# Variants of a minibinder against a YfbU family protein

The target is a YfbU family protein.

Target sequence: MKLSDGEKIIVLMLTELYEKLGIDGEMDPDFLRSAIFNDKLWGIRWKYTGIPFSEADDPAVVRVVVDILDMWSFIERSYAELNEAQKAELATHVPHFGKDPKFHGFDGNNEGEYMGTALFLVNELERFEEFKGRSFNCHHPSIEMHRRMLEVFEPIRKGLGFRSLSIGELATILNAQVHPSAREA

Starting binder sequence: MTKEELLKRFEKVLEKLEEELEELRKRFGGNPEENEDFEWQKRYIQNDARFKLRKILKKIEAQ

Folding the sequences together gives this model.
Amino acid sequence: MKLSDGEKIIVLMLTELYEKLGIDGEMDPDFLRSAIFNDKLWGIRWKYTGIPFSEADDPAVVRVVVDILDMWSFIERSYAELNEAQKAELATHVPHFGKDPKFHGFDGNNEGEYMGTALFLVNELERFEEFKGRSFNCHHPSIEMHRRMLEVFEPIRKGLGFRSLSIGELATILNAQVHPSAREA
Amino acid sequence: MTKEELLKRFEKVLEKLEEELEELRKRFGGNPEENEDFEWQKRYIQNDARFKLRKILKKIEAQ
């Protein structure tokens, strides 16, 4: 979705009128302002699925962030379902990343578009709410690490359905966090 | 929150999921299951609903 500068001003003025007049309709003025101010206009189409917007591609960053959050959703749930013996077994297969795996976000300095997209999905679109309340800033480069993990996860995801990840699947995904040049160091 | 209120929320999550999937099918038309973008969007819609339903079930079980 694209809005001209004039269209953005009109929408913002309408949100003020909605609030002053106490209008309780289908459109959420707080959400619309957030989408404009955060430059997340694609989110309007995601929120108002009943409106026949023209089909347009989302920004590429949206698909990447959604895939990362979807992957971490399965990782964290599957780990939480392990008993203590299974957690210990995972730790022997994944010595660096096999203990309490959690999504820590993106680099706020250099991956701001990814971090901003994740925050908007969770806080404004109410998607992936298991990550709500986290900082989403891990303070180090993370995108290439997440992409390596996604390369492993995607073939598994196609057949996953409703089941949890096995210990072997978790180990394979989590070990992909280690850069290939560092695995033998 | 009562078990009855939690069950009502459970039903609302299911209703929203059905609505989102129906609207998604309308946007892709013909054979949506053959479209990669439809399958990708369906994936995250279903996963989000699964989380919300599991969270409600845990609260019901804790009562």

All structures and changes in binding described here are predictions rather than measurements.

1. The first candidate carries D48->W, in the binder's second helix, and predicted binding is reduced. In the parent sequence, meaning the best design so far, D48 rests against target R127, forms a salt bridge with it and hydrogen bonds to the backbone of target F128. The variant cannot be placed reliably, but a bulky, neutral indole would be a poor substitute for that carboxylate.

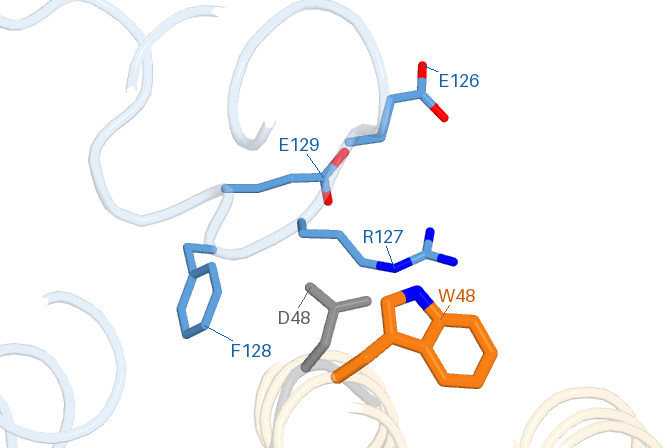
The D48->W swap, with the old side chain in gray, the new one in orange and target residues E126, R127, F128 and E129 in blue. In every panel, a dashed line is a polar contact in that particular model; a bond that most other predictions lack is treated as absent in the text.

2. D48->Q also underperforms in silico. Glutamine can still hydrogen bond, but it is one carbon longer than aspartate and has no charge to offer target R127. Its modelled position is uncertain, so we can only infer that polarity alone is not enough here.

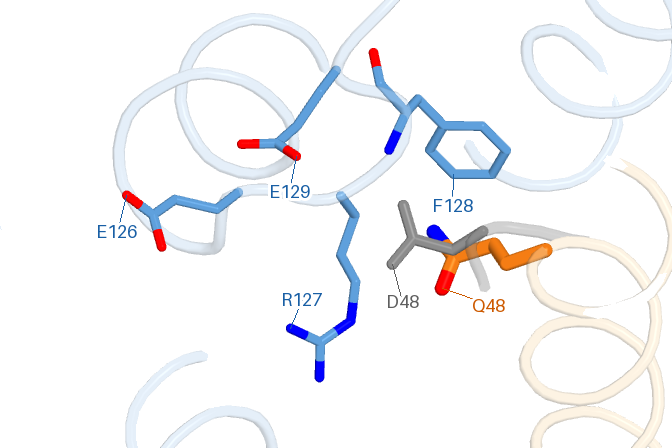
D48->Q beside target residues E126, R127, F128 and E129.

3. W40->E, in the second helix, is expected to hurt. The tryptophan lies against target W46, R63 and V66 and donates a hydrogen bond to target D67. No dependable complex emerges with glutamate, which presumably gives up that broad packing surface and brings a negative charge toward D67.

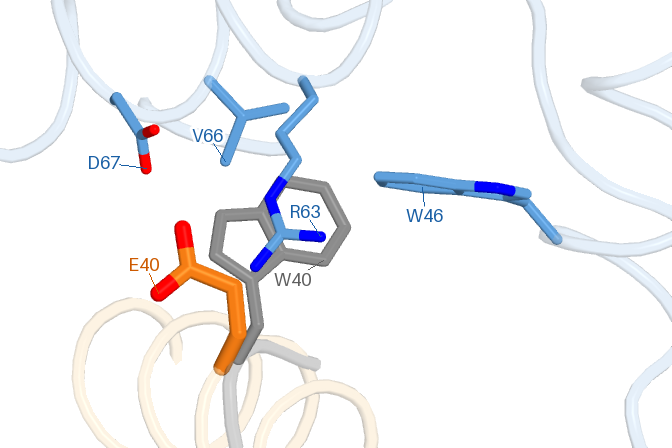
W40->E laid onto the parent's pose, with target W46, R63, V66 and D67.

4. With R43->Q, computed binding goes down. This second-helix arginine has mixed surroundings: it pairs with target E154 but also leans on target R157, a like charge. The variant's placement is unresolved; possibly the salt bridge and packing are worth more than relief from the repulsion.

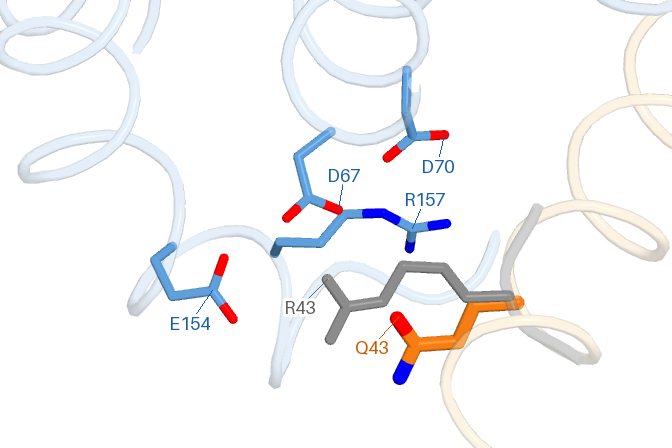
R43->Q among target residues D67, D70, E154 and R157.

5. The calculation disfavors D48->G and finds no convincing binding mode for it. Glycine has no side chain to reach target R127 or the F128 backbone, and it tends to destabilize helices. Since large, polar and minimal replacements all fall short, the likely common cause is loss of the aspartate's own contacts.

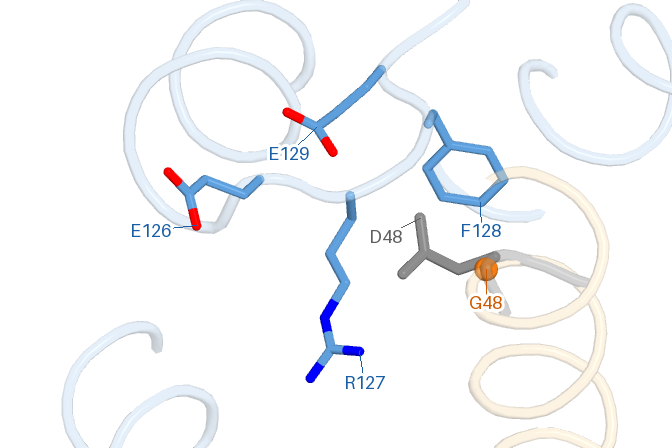
D48->G superimposed on the parent's pose, near target E126, R127, F128 and E129.

6. E20->Q, in the first helix, lowers predicted binding. Binder E20 gives target R127 a second salt bridge, and glutamine keeps nearly the same shape without the charge. That suggests the charge matters, although the variant's geometry is too uncertain to confirm it.

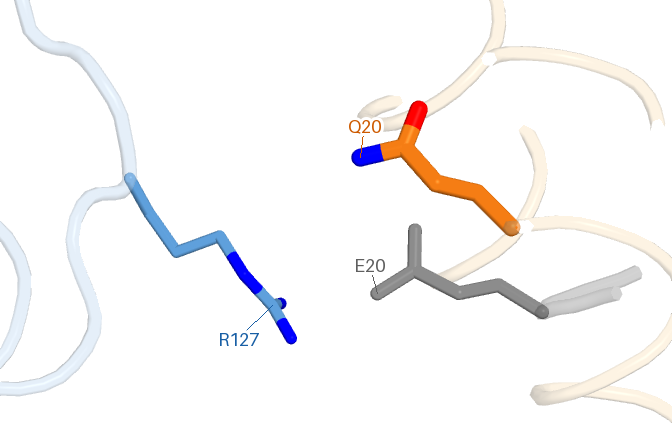
E20->Q shown with target R127.

7. The R27->Q candidate underperforms in silico. Binder R27, on the first helix, sits near target R45, so neutralizing it ought to remove a repulsion. That contact does not explain the result, and there is no trustworthy model of the variant complex to consult.

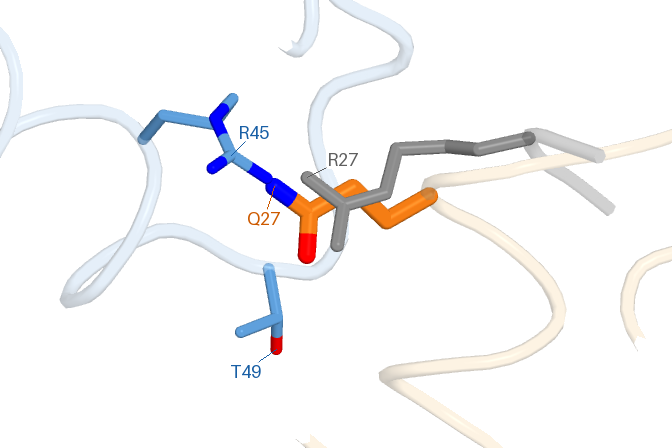
R27->Q with target R45 and T49.

8. K52->R is disfavored by the calculation. The lysine, on the second helix, hydrogen bonds to the backbone of target E126. Arginine keeps the charge, but its broad guanidinium group may fit that spot less well than a compact amine. This is conjecture, as the candidate does not dock with any certainty.

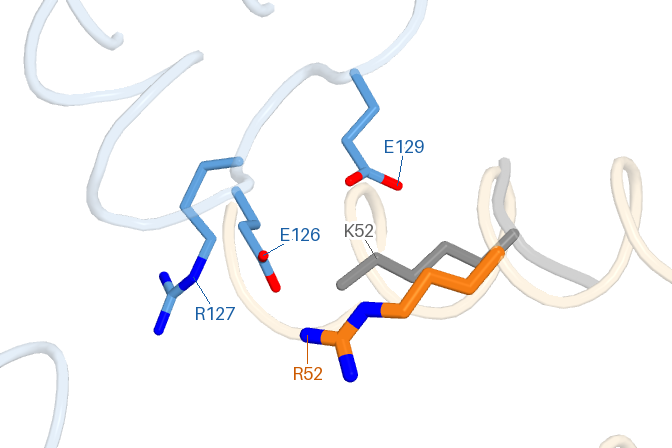
K52->R next to target E126, R127 and E129.

9. Predicted binding drops with R50->K. In the parent sequence, this second-helix arginine lies on target F162 and hydrogen bonds to the backbone of target G161, close to the positive charge of target R77. Lysine plausibly keeps the repulsion while making the useful contacts less well, though its arrangement is not clear. The starting design remains the parent.

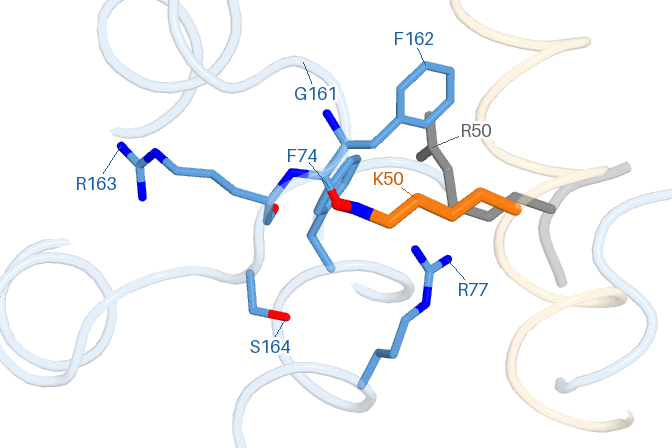
R50->K with target residues including F74, R77, G161 and F162.

10. E23->N, in the first helix, improves predicted binding. Glutamate simply rests against target loop residues T49 and G50, whereas asparagine both touches T49 and hydrogen bonds to it. A short, neutral amide seems better matched to this uncharged stretch of loop. Elsewhere, binder R43 gains a salt bridge with target D67, which may contribute. This candidate becomes the parent sequence.

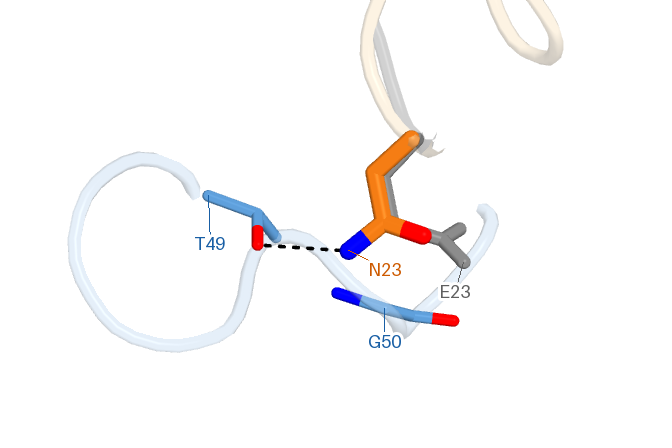
E23->N beside target T49 and G50.

11. With R50->N, computed binding goes up sharply. Asparagine stays against target F162, giving up a backbone hydrogen bond (to F162 in this parent) but no longer holding a positive charge near target R77. Given that lysine fared poorly, removing the charge is the likeliest explanation. Binder N47 also gains a hydrogen bond to target S73, while binder R43 loses its salt bridges to target D67 and E154 and now lies near target R63. The swap is carried forward alongside N23.

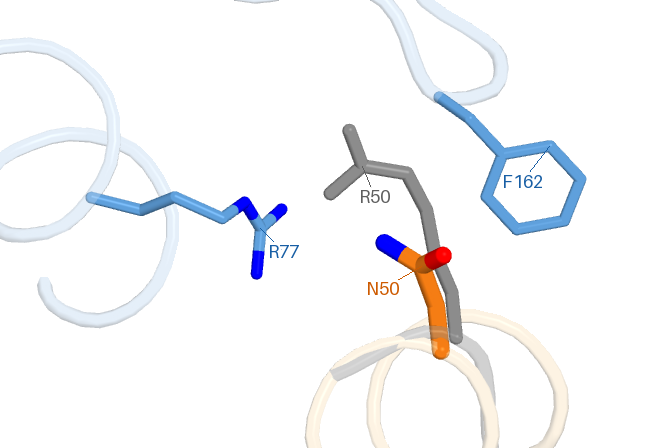
R50->N with target R77 and F162.

12. R43->Y is expected to hurt badly. The arginine lies along target R157, with a backbone hydrogen bond to it; tyrosine keeps the packing, loses that bond, and instead touches and hydrogen bonds to target D70. Binder Y44 gains contact with target F128, and binder D48 a salt bridge with target R127. However, binder N47 loses its hydrogen bonds to target S73 and R77, and D48 its bond to the F128 backbone. Disturbing that network probably costs more than the new contacts return.

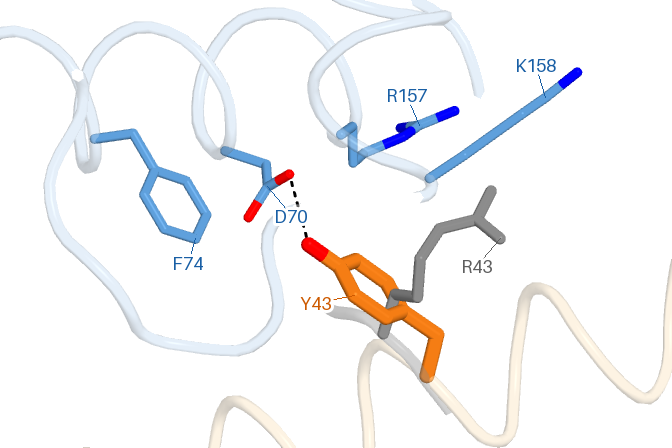
R43->Y among target D70, F74, R157 and K158.

13. The I45->V candidate is strongly disfavored by the calculation. This second-helix isoleucine only grazes target R127, and valine makes no persistent target contact, so direct contacts hardly account for so large an effect. Among several shifts nearby, binder R43 regains its salt bridge with target E154, while binder D48 loses its hydrogen bond to the target F128 backbone. Perhaps I45 helps hold the helix in position, a job for which the smaller, less helix-friendly valine is poorly suited.

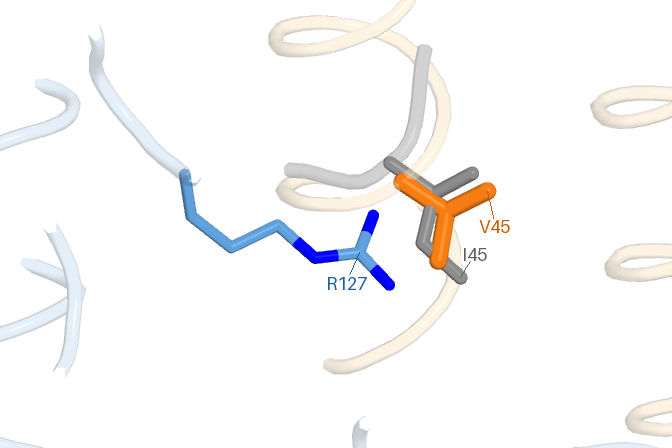
I45->V shown with target R127.

14. Y44->F leaves predicted binding essentially unchanged. Either ring projects from the second helix onto target W46 and V66, and phenylalanine also reaches target F128. The aromatic ring appears to do the work, with little need for the hydroxyl. The parent sequence keeps Y44.

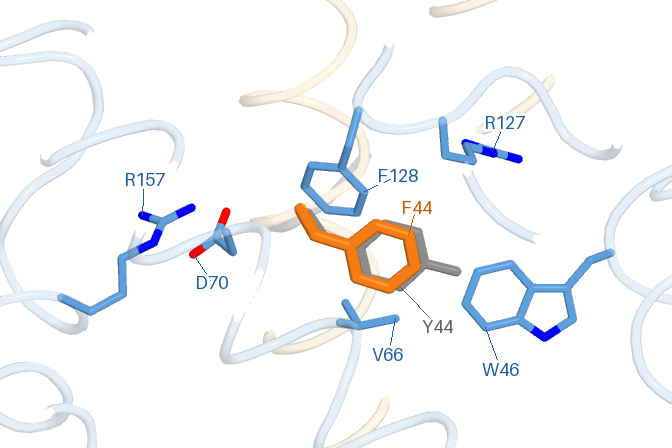
Y44->F with target residues including W46, V66 and F128.

15. Computed binding falls steeply with N23->F. The hydrogen bond and packing against target T49 both disappear, and the ring settles on target G50 instead. Gains elsewhere, between binder R43 and target E154 and between binder F51 and target E129, evidently do not compensate. Taken with the glutamate comparison, this points to a loop that prefers a small hydrogen-bonding partner.

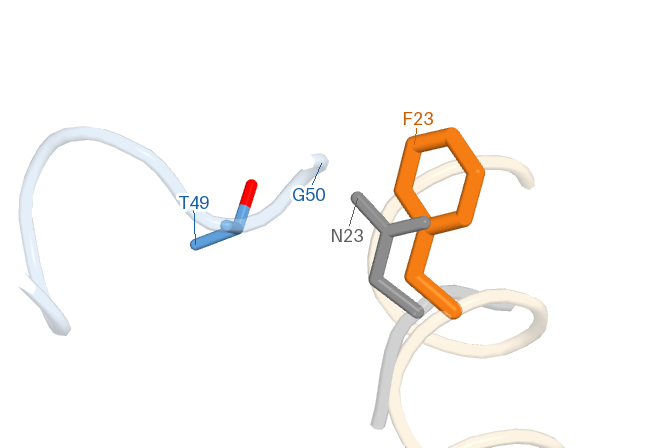
N23->F beside target T49 and G50.

16. F51->H performs about as well as the parent sequence in silico. Histidine lies against target E130 just as this second-helix phenylalanine does, and adds no hydrogen bond. The site apparently has no particular need for a hydrophobic ring. The swap is not kept.

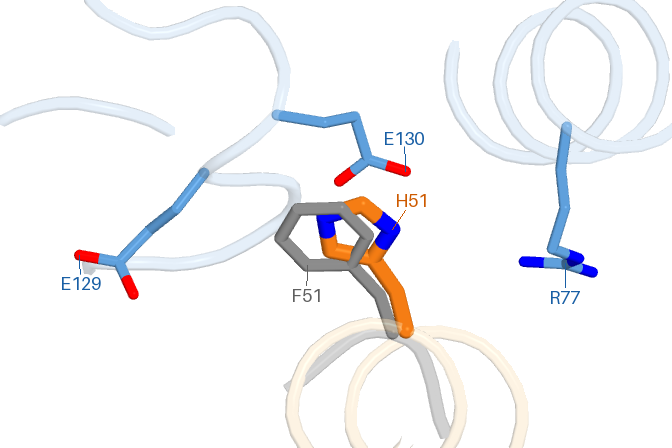
F51->H near target R77, E129 and E130.

17. F51->N outperforms the parent sequence in silico. Asparagine keeps the contact with target E130 and adds hydrogen bonds to both E130 and target R77. An amide offers a donor and an acceptor together, which probably suits a site between an acid and a base better than either ring. This candidate becomes the parent.

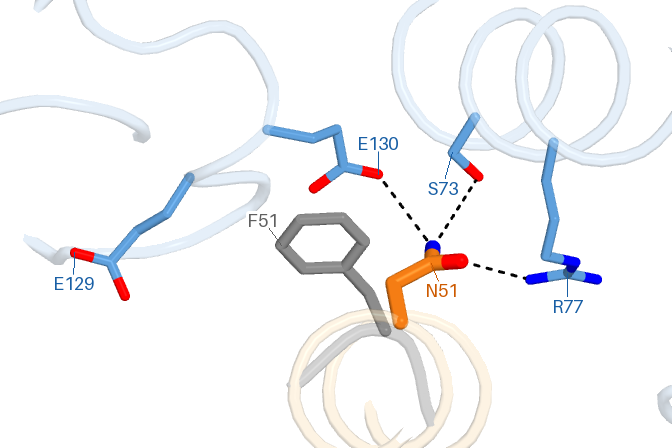
F51->N with target S73, R77, E129 and E130.

18. K52->Y reduces predicted binding. In this parent the lysine hydrogen bonds to the backbone of target E126, and it also lies against target E129 and forms a salt bridge with it. Tyrosine merely brushes E129. Together with the arginine result, this suggests that both the charge and the shape of lysine matter, and K52 stays.

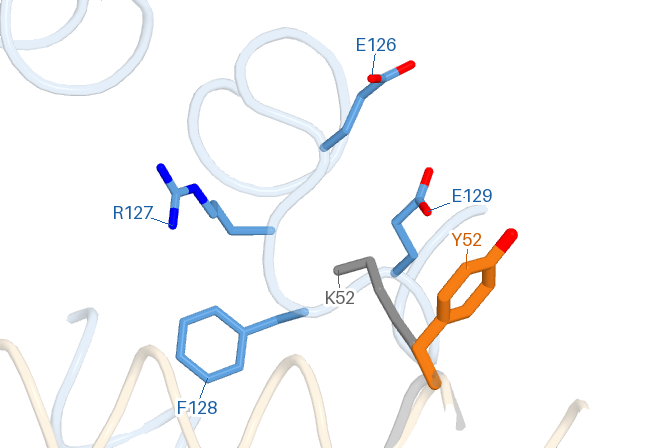
K52->Y beside target E126, R127, F128 and E129.

The best design overall is candidate 17, which carries E23->N/R50->N/F51->N and is predicted to bind far better than the starting design.

Final binder sequence: MTKEELLKRFEKVLEKLEEELENLRKRFGGNPEENEDFEWQKRYIQNDANNKLRKILKKIEAQ

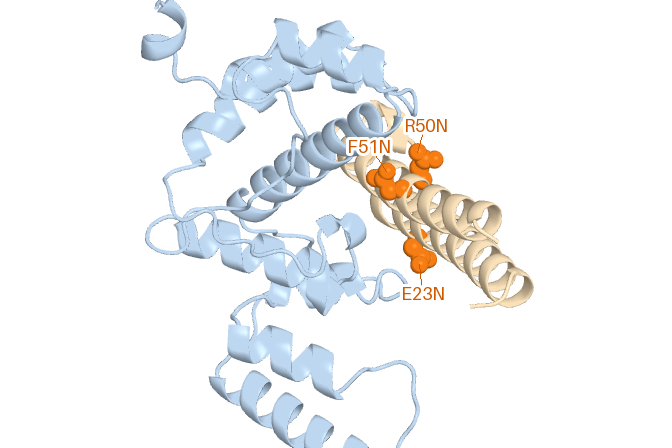
The whole final complex, with the target in pale blue, the binder in pale orange and the side chains that differ from the start as orange spheres.

The final interface is modelled with confidence, and the binder's second helix carries most of it. The predictions favor aromatic side chains over target W46 and V66: tryptophan at binder position 40, which also hydrogen bonds to target D67, and either tyrosine or phenylalanine at 44. Along the target loop from E126 to F128, they favor acids at binder positions 20 and 48, facing R127, and lysine at 52, reaching the E126 backbone and neighboring E129.

Elsewhere the calculation prefers short, neutral amides. Binder N23 bonds to target T49, binder N51 bridges target R77 and E130, and binder N50, the largest single predicted gain, contacts target F162 without placing a like charge beside R77. Binder N47 bonds to target D70, S73 and R77, and binder E36 and R54 pair with target R63 and E81 respectively, but these three positions are never varied, so their importance is inferred from contacts alone.

The predictions argue against a positive charge at binder position 50, bulky rings at 23, 43, 48 or 52, and neutralizing the acids that face target R127. They also favor keeping binder R27, R43 and I45: although the arginines sit near like charges and the isoleucine scarcely meets the target, every swap tried at these positions lowers computed binding.